# Nanobody Mutations at an Interface with Ribosomal Protein L23

The target was 50S ribosomal protein L23 from Pseudomonadota.

Target sequence: MGGEHGQVSFVVAMTATKPEIKAAVEMLFNVKVTAVNTSVLKGKTKMFRGRKGRRNDIKKAIVTLADGQAIDMMGA

Starting nanobody, numbered sequentially rather than by an antibody scheme: EVQLVESGGGLVQPGGSLRLSCAASDYISSMVAIGWYRQAPGKGREFVAAIFIGDMALYADSVKGRFTISRDNSKNTVYLQMNSLRAEDTAVYYCAARLSPSSRKLYWGQGTQVTVSS

Here is the predicted structure of the unmutated complex.
Amino acid sequence: MGGEHGQVSFVVAMTATKPEIKAAVEMLFNVKVTAVNTSVLKGKTKMFRGRKGRRNDIKKAIVTLADGQAIDMMGA
Amino acid sequence: EVQLVESGGGLVQPGGSLRLSCAASDYISSMVAIGWYRQAPGKGREFVAAIFIGDMALYADSVKGRFTISRDNSKNTVYLQMNSLRAEDTAVYYCAARLSPSSRKLYWGQGTQVTVSS
Repeated sequence: MGGEHGQVSFVVAMTATKPEIKAAVEMLFNVKVTAVNTSVLKGKTKMFRGRKGRRNDIKKAIVTLADGQAIDMMGA
Repeated sequence: EVQLVESGGGLVQPGGSLRLSCAASDYISSMVAIGWYRQAPGKGREFVAAIFIGDMALYADSVKGRFTISRDNSKNTVYLQMNSLRAEDTAVYYCAARLSPSSRKLYWGQGTQVTVSS
């Protein structure tokens, strides 16, 4: 991942589709998204005191923004 | 104008949990997105999580697997469940809402302090 600018990663629902992710990011951050790539990170089964084992799979989205755009973590 | 009121912040030990609440003065079921940003001392405001009108949730990578956003439309409240808290999570947490897709305006709450320290 080149990552310096133009790409941002998010965790999304397992059922989220690329068009839904694109629309959400564009709407929330007022940016143009040119690509969405998703992957599933497999969770490990875990038993911790008093906790039941569950799948903890996480869907990660890497969102590519149009040239010169960034998601402004400063709210501007 | 919508008003957002955060609560649930406080002091917690590393590894602990907190649940933040954001009560809204308008129906959250009609808001396009509502969620959380945070601002640590000396840093800019950082996106944390948001939930959208279709119940899709979006999280920053930095909180993956530790935080869960949810909403209860009957209580007009959005929650942020924060587990496995770390010192780096120390910040003022702000609720923010976007009311419609045609408006670029974000509405902000006043913030609630979360401090993770022994």

All structures and changes in binding described here were computed by a model, not measured.

## Tyr59Trp and Arg104Ile

The first variant combined Tyr59Trp in CDR2 with Arg104Ile in CDR3, and it was predicted to bind about as well as the starting design. Tryptophan kept the tyrosine's backbone hydrogen bond and packing with target Val11, and its larger ring also reached Val12 and Ala13. Isoleucine lay against target Asn30, as arginine had. Elsewhere, binder Arg45 lost its backbone hydrogen bond with target Met74. The wider contact brought no net benefit, and the starting design remained the current lead.

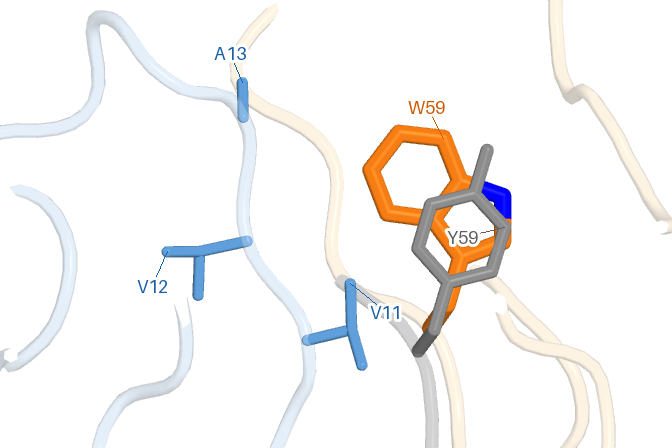
Tyr59Trp beside target Val11, Val12 and Ala13, with the old side chain in gray, the new one in orange and target residues in blue. Only one of the repeated predictions is pictured each time, with dashes for its possible hydrogen bonds; the discussion ignores those that don't recur across predictions.

## Tyr59Asp and Arg104Gly

Pairing Tyr59Asp with Arg104Gly also left predicted binding about level. Aspartate preserved the interactions with target Val11, while glycine gave up the contact with target Asn30. Other contacts shifted, with binder Asp61 gaining a hydrogen bond to target Ser9 and binder Phe52 losing touch with target Met27. Position 59 probably tolerated such different residues because its hydrogen bond used only backbone atoms. Neither mutation was kept.

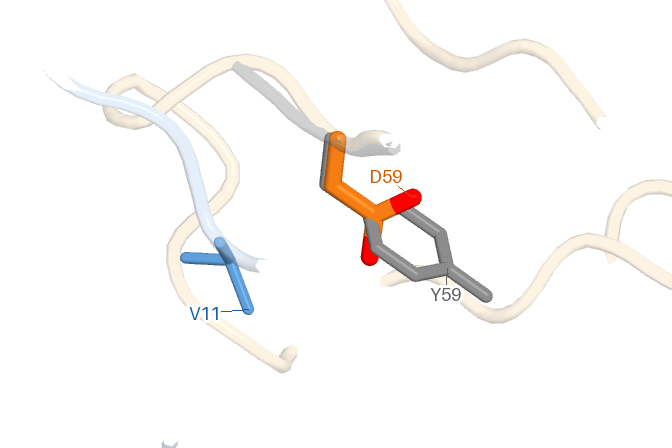
Tyr59Asp beside target Val11.

## Val32Ser

Val32Ser, in CDR1, made no appreciable difference to predicted binding. The small, polar serine rested against Met27 in the target's helix, as valine had, and binder Arg98 gained a hydrogen bond to the backbone of target Leu28. Valine's branched hydrocarbon therefore seemed dispensable, but the current lead stayed as it was.

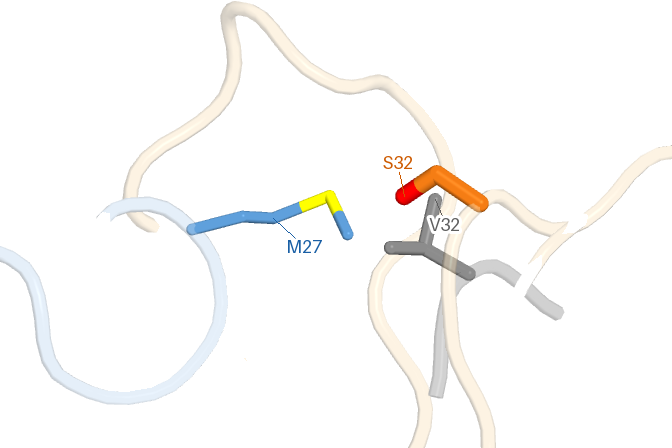
Val32Ser next to target Met27.

## Val32Thr

With Val32Thr, the nanobody was again predicted to bind much like the current lead. Threonine has nearly the shape of valine, with a hydroxyl replacing a methyl group, and it maintained the contact with target Met27. Binder Asp61 also picked up a hydrogen bond to target Ser9. Position 32 appeared indifferent to modest polarity, and valine was retained.

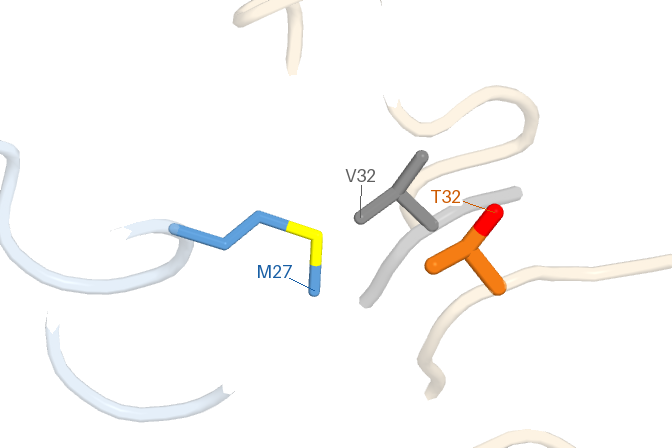
Val32Thr next to target Met27.

## Arg98Lys

The CDR3 mutation Arg98Lys was predicted to bind far better, and this variant became the current lead. Both arginine and lysine lay against target Met27 and donated a hydrogen bond to its backbone. Binder Pro101 now touched Met27 as well, while binder Arg45 lost its backbone hydrogen bond with target Met74.

These small differences did not explain so large a gain. One possibility is that lysine's compact ammonium group fitted near the end of the target helix more easily than arginine's broad, flat guanidinium group.

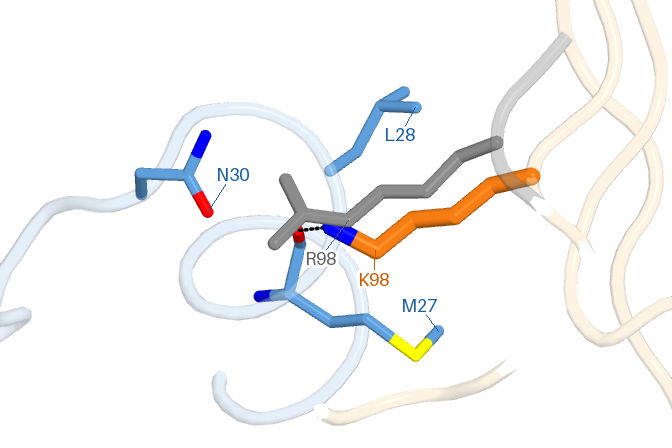
Arg98Lys with target Met27, Leu28 and Asn30.

## Ala33Leu and Ala57Leu

Introducing Ala33Leu in CDR1 together with Ala57Leu in CDR2 gave a variant predicted to bind far worse, and it was set aside. Ala33 had only grazed target Leu28, whereas leucine pressed against it. At position 57, the backbone hydrogen bond with target Ala13 disappeared, leaving faint contact with Val11, Val12 and Ala13. Binder Leu58 also lost target Val25, and binder Pro101 lost target Met27, although binder Tyr37 and Met56 gained contacts. The added bulk may have disturbed the fit, but this variant alone could not show which mutation was responsible.

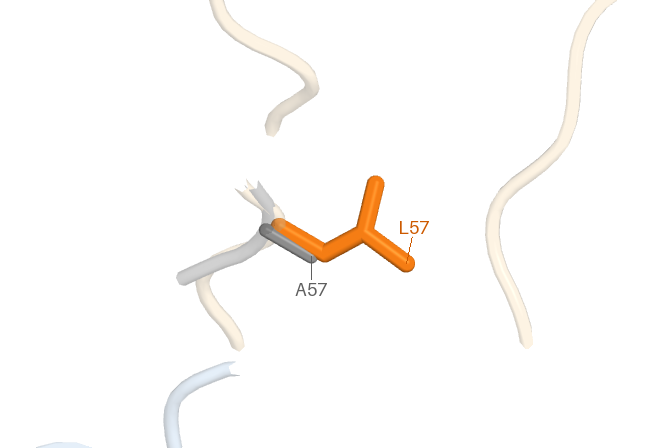
Ala57Leu, with no target residue near enough to be drawn.

## Pro101Ala

Predicted binding held steady after Pro101Ala in CDR3. The proline ring had leaned on target Met27, which the smaller alanine hardly reached. Neither that contact nor proline's backbone rigidity seemed important, which suggested that the new Pro101 contact had not driven the gain from Arg98Lys. The current lead kept its proline.

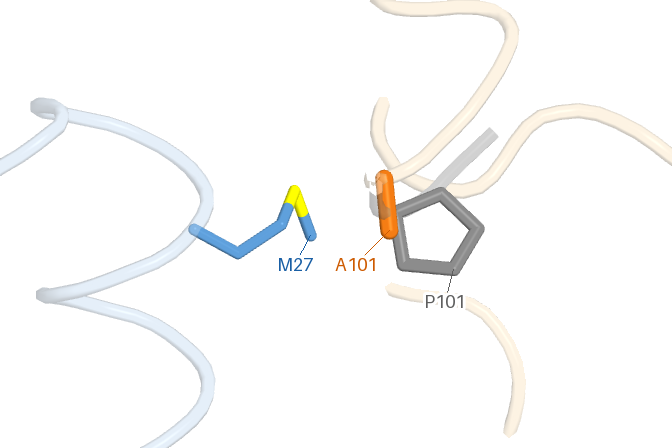
Pro101Ala beside target Met27.

## Ala50Asn and Lys98Ser

A variant carrying Ala50Asn in CDR2 and Lys98Ser in CDR3 was predicted to bind worse. Asparagine made fuller contact with target Leu28 than alanine had, but in doing so it placed a polar amide against a hydrocarbon side chain. The short serine lost lysine's packing and hydrogen bond with target Met27 and found no steady replacement. Either mutation could have caused the decline, and neither was carried forward.

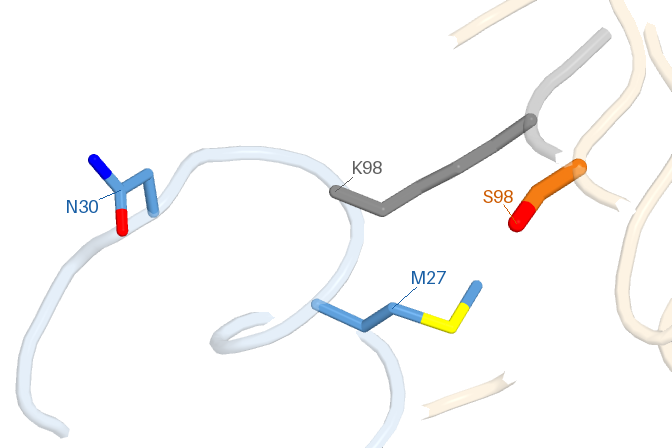
Lys98Ser with target Met27 and Asn30.

## Val32Ala and Met56Phe

Val32Ala in CDR1 and Met56Phe in CDR2 together produced a variant predicted to bind better, which became the current lead. Alanine still reached target Met27. Met56 had been touching only target Ala16, whereas phenylalanine extended across Glu20, Ile21 and Ala24 on the helix. Binder Ala57 lost its backbone hydrogen bond with target Ala13, and binder Pro101 eased away from target Met27.

A rigid aromatic ring covering the helix face was the likelier source of the gain, given the earlier neutral results at position 32, although this variant did not separate the mutations.

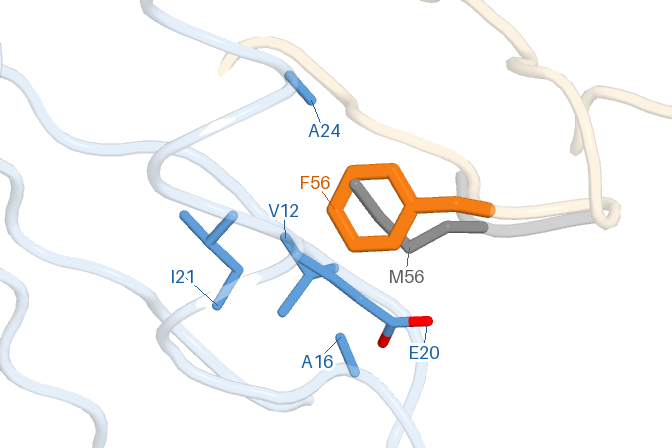
Met56Phe among target Val12, Ala16, Glu20, Ile21 and Ala24.

## Ala57Leu

Made on its own, Ala57Leu was predicted to bind better, and it joined Val32Ala, Met56Phe and Arg98Lys in the current lead. Alanine and leucine both merely brushed target Val11, Val12 and Ala13, so the contacts did not account for the improvement.

The result pointed to Ala33Leu as the harmful member of the earlier pair. The background had changed, however, and position 57 no longer had a hydrogen bond with target Ala13 to lose.

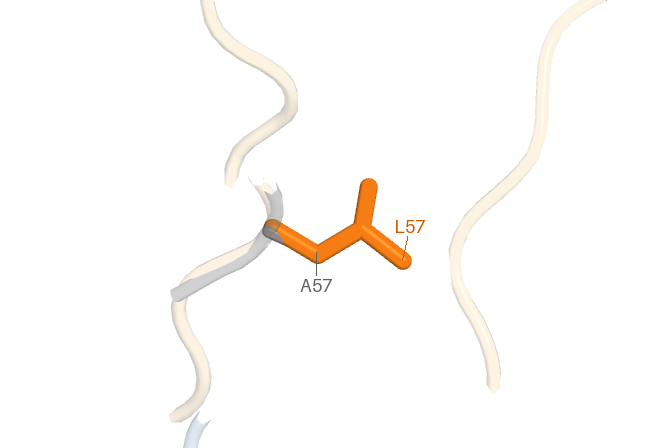
Ala57Leu, with no target residue within drawing distance.

## Arg104Lys

Arg104Lys in CDR3 was predicted to be neutral for binding and was not adopted. Lysine preserved both the positive charge and the contact with target Asn30. The same exchange had mattered greatly at position 98, so the effect of a conservative mutation evidently depended on its surroundings.

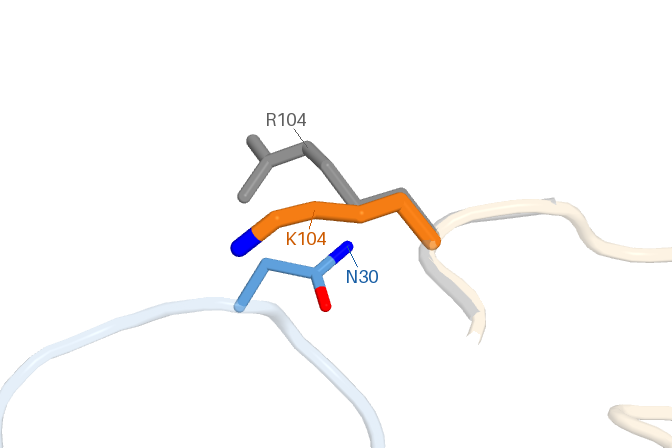
Arg104Lys beside target Asn30.

## Ala33Asn

With Ala33Asn in CDR1, the nanobody was predicted to bind worse, so alanine stayed. Both residues made only marginal contact with target Met27 and Leu28, and the differences appeared elsewhere. Binder Ala32 lost target Met27 while binder Pro101 gained it, and binder Arg45 lost the backbone hydrogen bond with target Met74 that had reappeared in the current lead. Together with the variant containing Ala33Leu, this suggested that position 33 had little room for a larger side chain, whether polar or nonpolar.

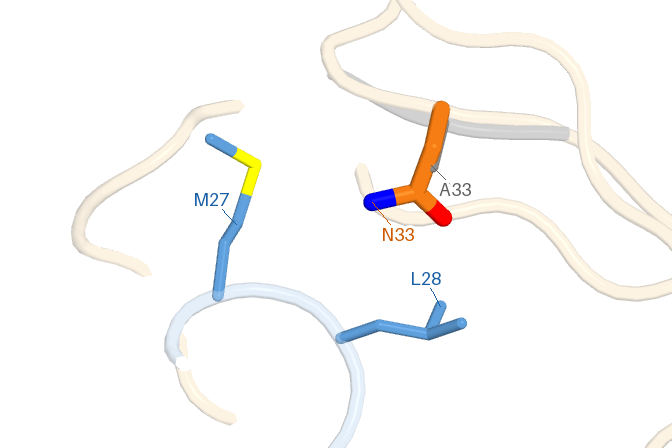
Ala33Asn near target Met27 and Leu28.

## Pro101Ala in a Different Background

Tried again in the current lead, Pro101Ala left predicted binding essentially unchanged. This time proline had only skimmed target Met27, and alanine made the closer contact. Binder Leu106 and Trp108 also came against target Gly75 and Met74, respectively. These additions apparently contributed little, and the mutation was not kept.

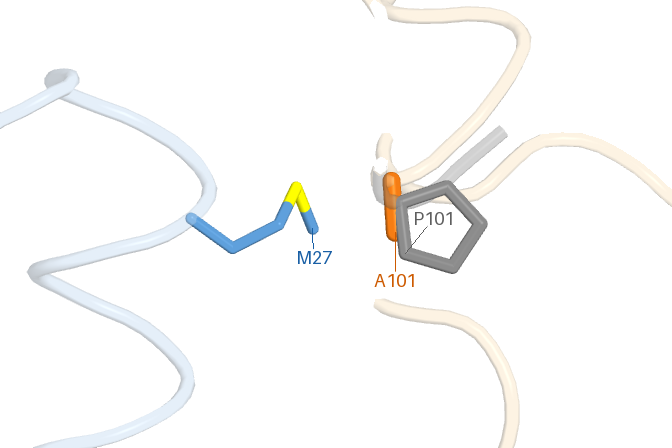
Pro101Ala with target Met27.

## Leu57Arg

The Leu57Arg variant was predicted to bind on a par with the current lead and did not replace it. Like leucine, arginine at this CDR2 position stayed on the fringe of target Val11, Val12 and Ala13. Its charge may have been tolerated because the flexible side chain could reach solvent. The backbone hydrogen bond between binder Arg45 and target Met74 vanished again. Having now been lost in better, worse and neutral variants, that bond was a poor guide to the outcome.

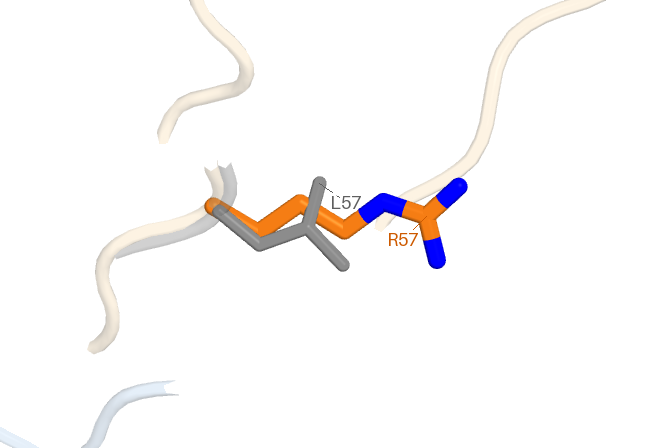
Leu57Arg, with no target residue close enough to appear.

## Phe56Met and Lys98Arg

Phe56Met and Lys98Arg restored two starting residues, and the resulting variant was predicted to bind far worse. Methionine kept target Ala16 but gave up Glu20, Ile21 and Ala24. In the current lead, Lys98 also formed a hydrogen bond with target Asn30. Arginine lost this bond and gained one to the backbone of target Leu28, while retaining the Met27 interactions. The decline agreed with the earlier gains involving Phe56 and Lys98, though their shares could not be separated. Both stayed in the current lead.

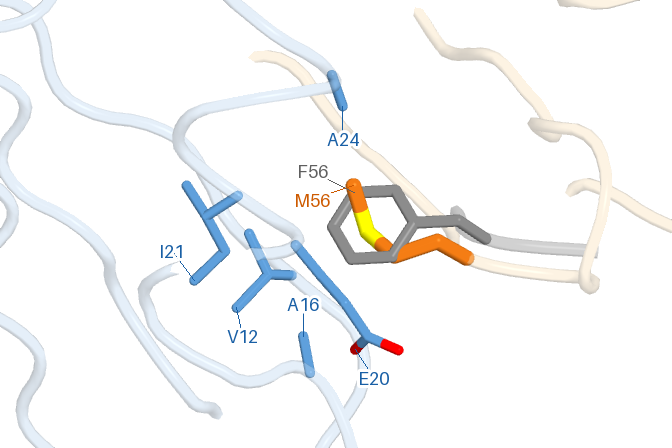
Phe56Met among target Val12, Ala16, Glu20, Ile21 and Ala24.

## Leu58Asn

After Leu58Asn in CDR2, the nanobody was predicted to bind far worse, and the mutation was dropped. Leucine had nestled against target Phe10 and Val25, bridging a strand and a helix. The variant adopted a different pose, in which asparagine formed a hydrogen bond to the backbone of target Ser9 and touched Phe10 and Met73. Burying an amide costs favorable interactions with water, and the new bond probably could not make up for the lost hydrophobic fit.

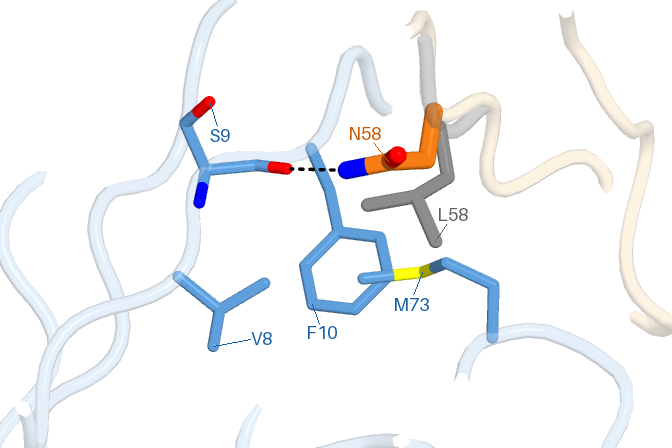
Leu58Asn with target Val8, Ser9, Phe10 and Met73, showing the old binder superimposed on the new pose.

## Leu57Tyr

Leu57Tyr gave a variant predicted to bind worse, so leucine was retained. The tyrosine ring settled against Val12 and Ala13 in a target loop that leucine had scarcely reached. This extra contact offered no clear explanation for the decline. Since the long but flexible arginine had been tolerated, the rigid ring may have been harder to accommodate.

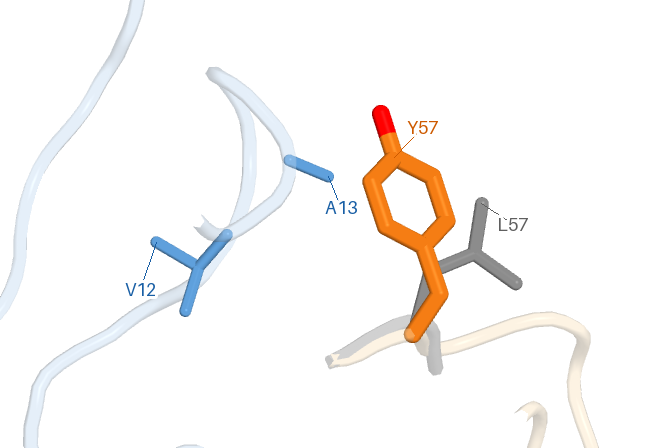
Leu57Tyr beside target Val12 and Ala13.

## Val32Ala, Met56Phe, Ala57Leu and Arg98Lys Together

The best design carried Val32Ala, Met56Phe, Ala57Leu and Arg98Lys. It was predicted to bind far better than the starting nanobody, with moderate confidence in the modelled interface.

Final sequence: EVQLVESGGGLVQPGGSLRLSCAASDYISSMAAIGWYRQAPGKGREFVAAIFIGDFLLYADSVKGRFTISRDNSKNTVYLQMNSLRAEDTAVYYCAAKLSPSSRKLYWGQGTQVTVSS

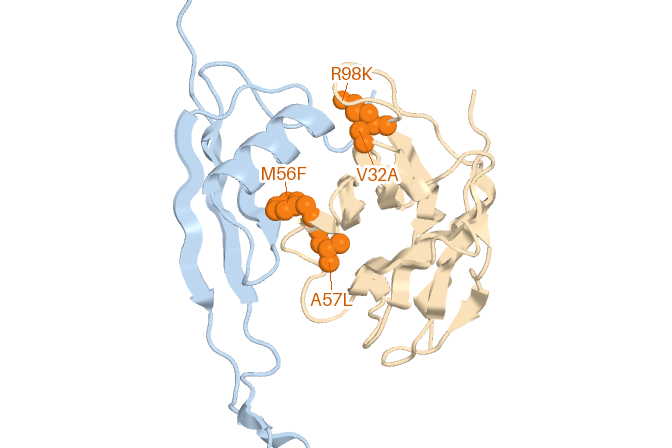
The whole final complex, with the target in pale blue, the binder in pale orange and side chains that differ from the start as orange spheres.

## What the Predictions Favored for This Target

The predictions favored hydrophobic coverage of the target's helix and neighboring strand. Binder Leu58 met target Phe10 and Val25, while an aromatic ring at binder position 56 covered target Ala16, Glu20, Ile21 and Ala24. Near the helix end, lysine was strongly preferred to arginine at binder position 98, where it formed hydrogen bonds with target Asn30 and the Met27 backbone.

Several unmutated residues also carried the modelled interface, although their preferences went untested. Binder Phe47 lay against target Phe10, Leu28, Phe29 and Met73, and binder Phe52 against target Ala24, Met27 and Leu28. Binder Asp61 formed a salt bridge with target Lys60.

Elsewhere on the binder, position 33 did best as alanine, and position 57 as leucine or arginine. Position 32 accepted several small residues, position 59 kept its backbone bond to target Val11 with very different side chains, and positions 101 and 104 seemed permissive.

The predictions argued against a polar replacement for Leu58, extra bulk at 33, tyrosine at 57 and, less certainly, asparagine at 50 or serine at 98. They favored side chains whose shape and polarity suited the site, since added contacts alone did not reliably improve predicted binding.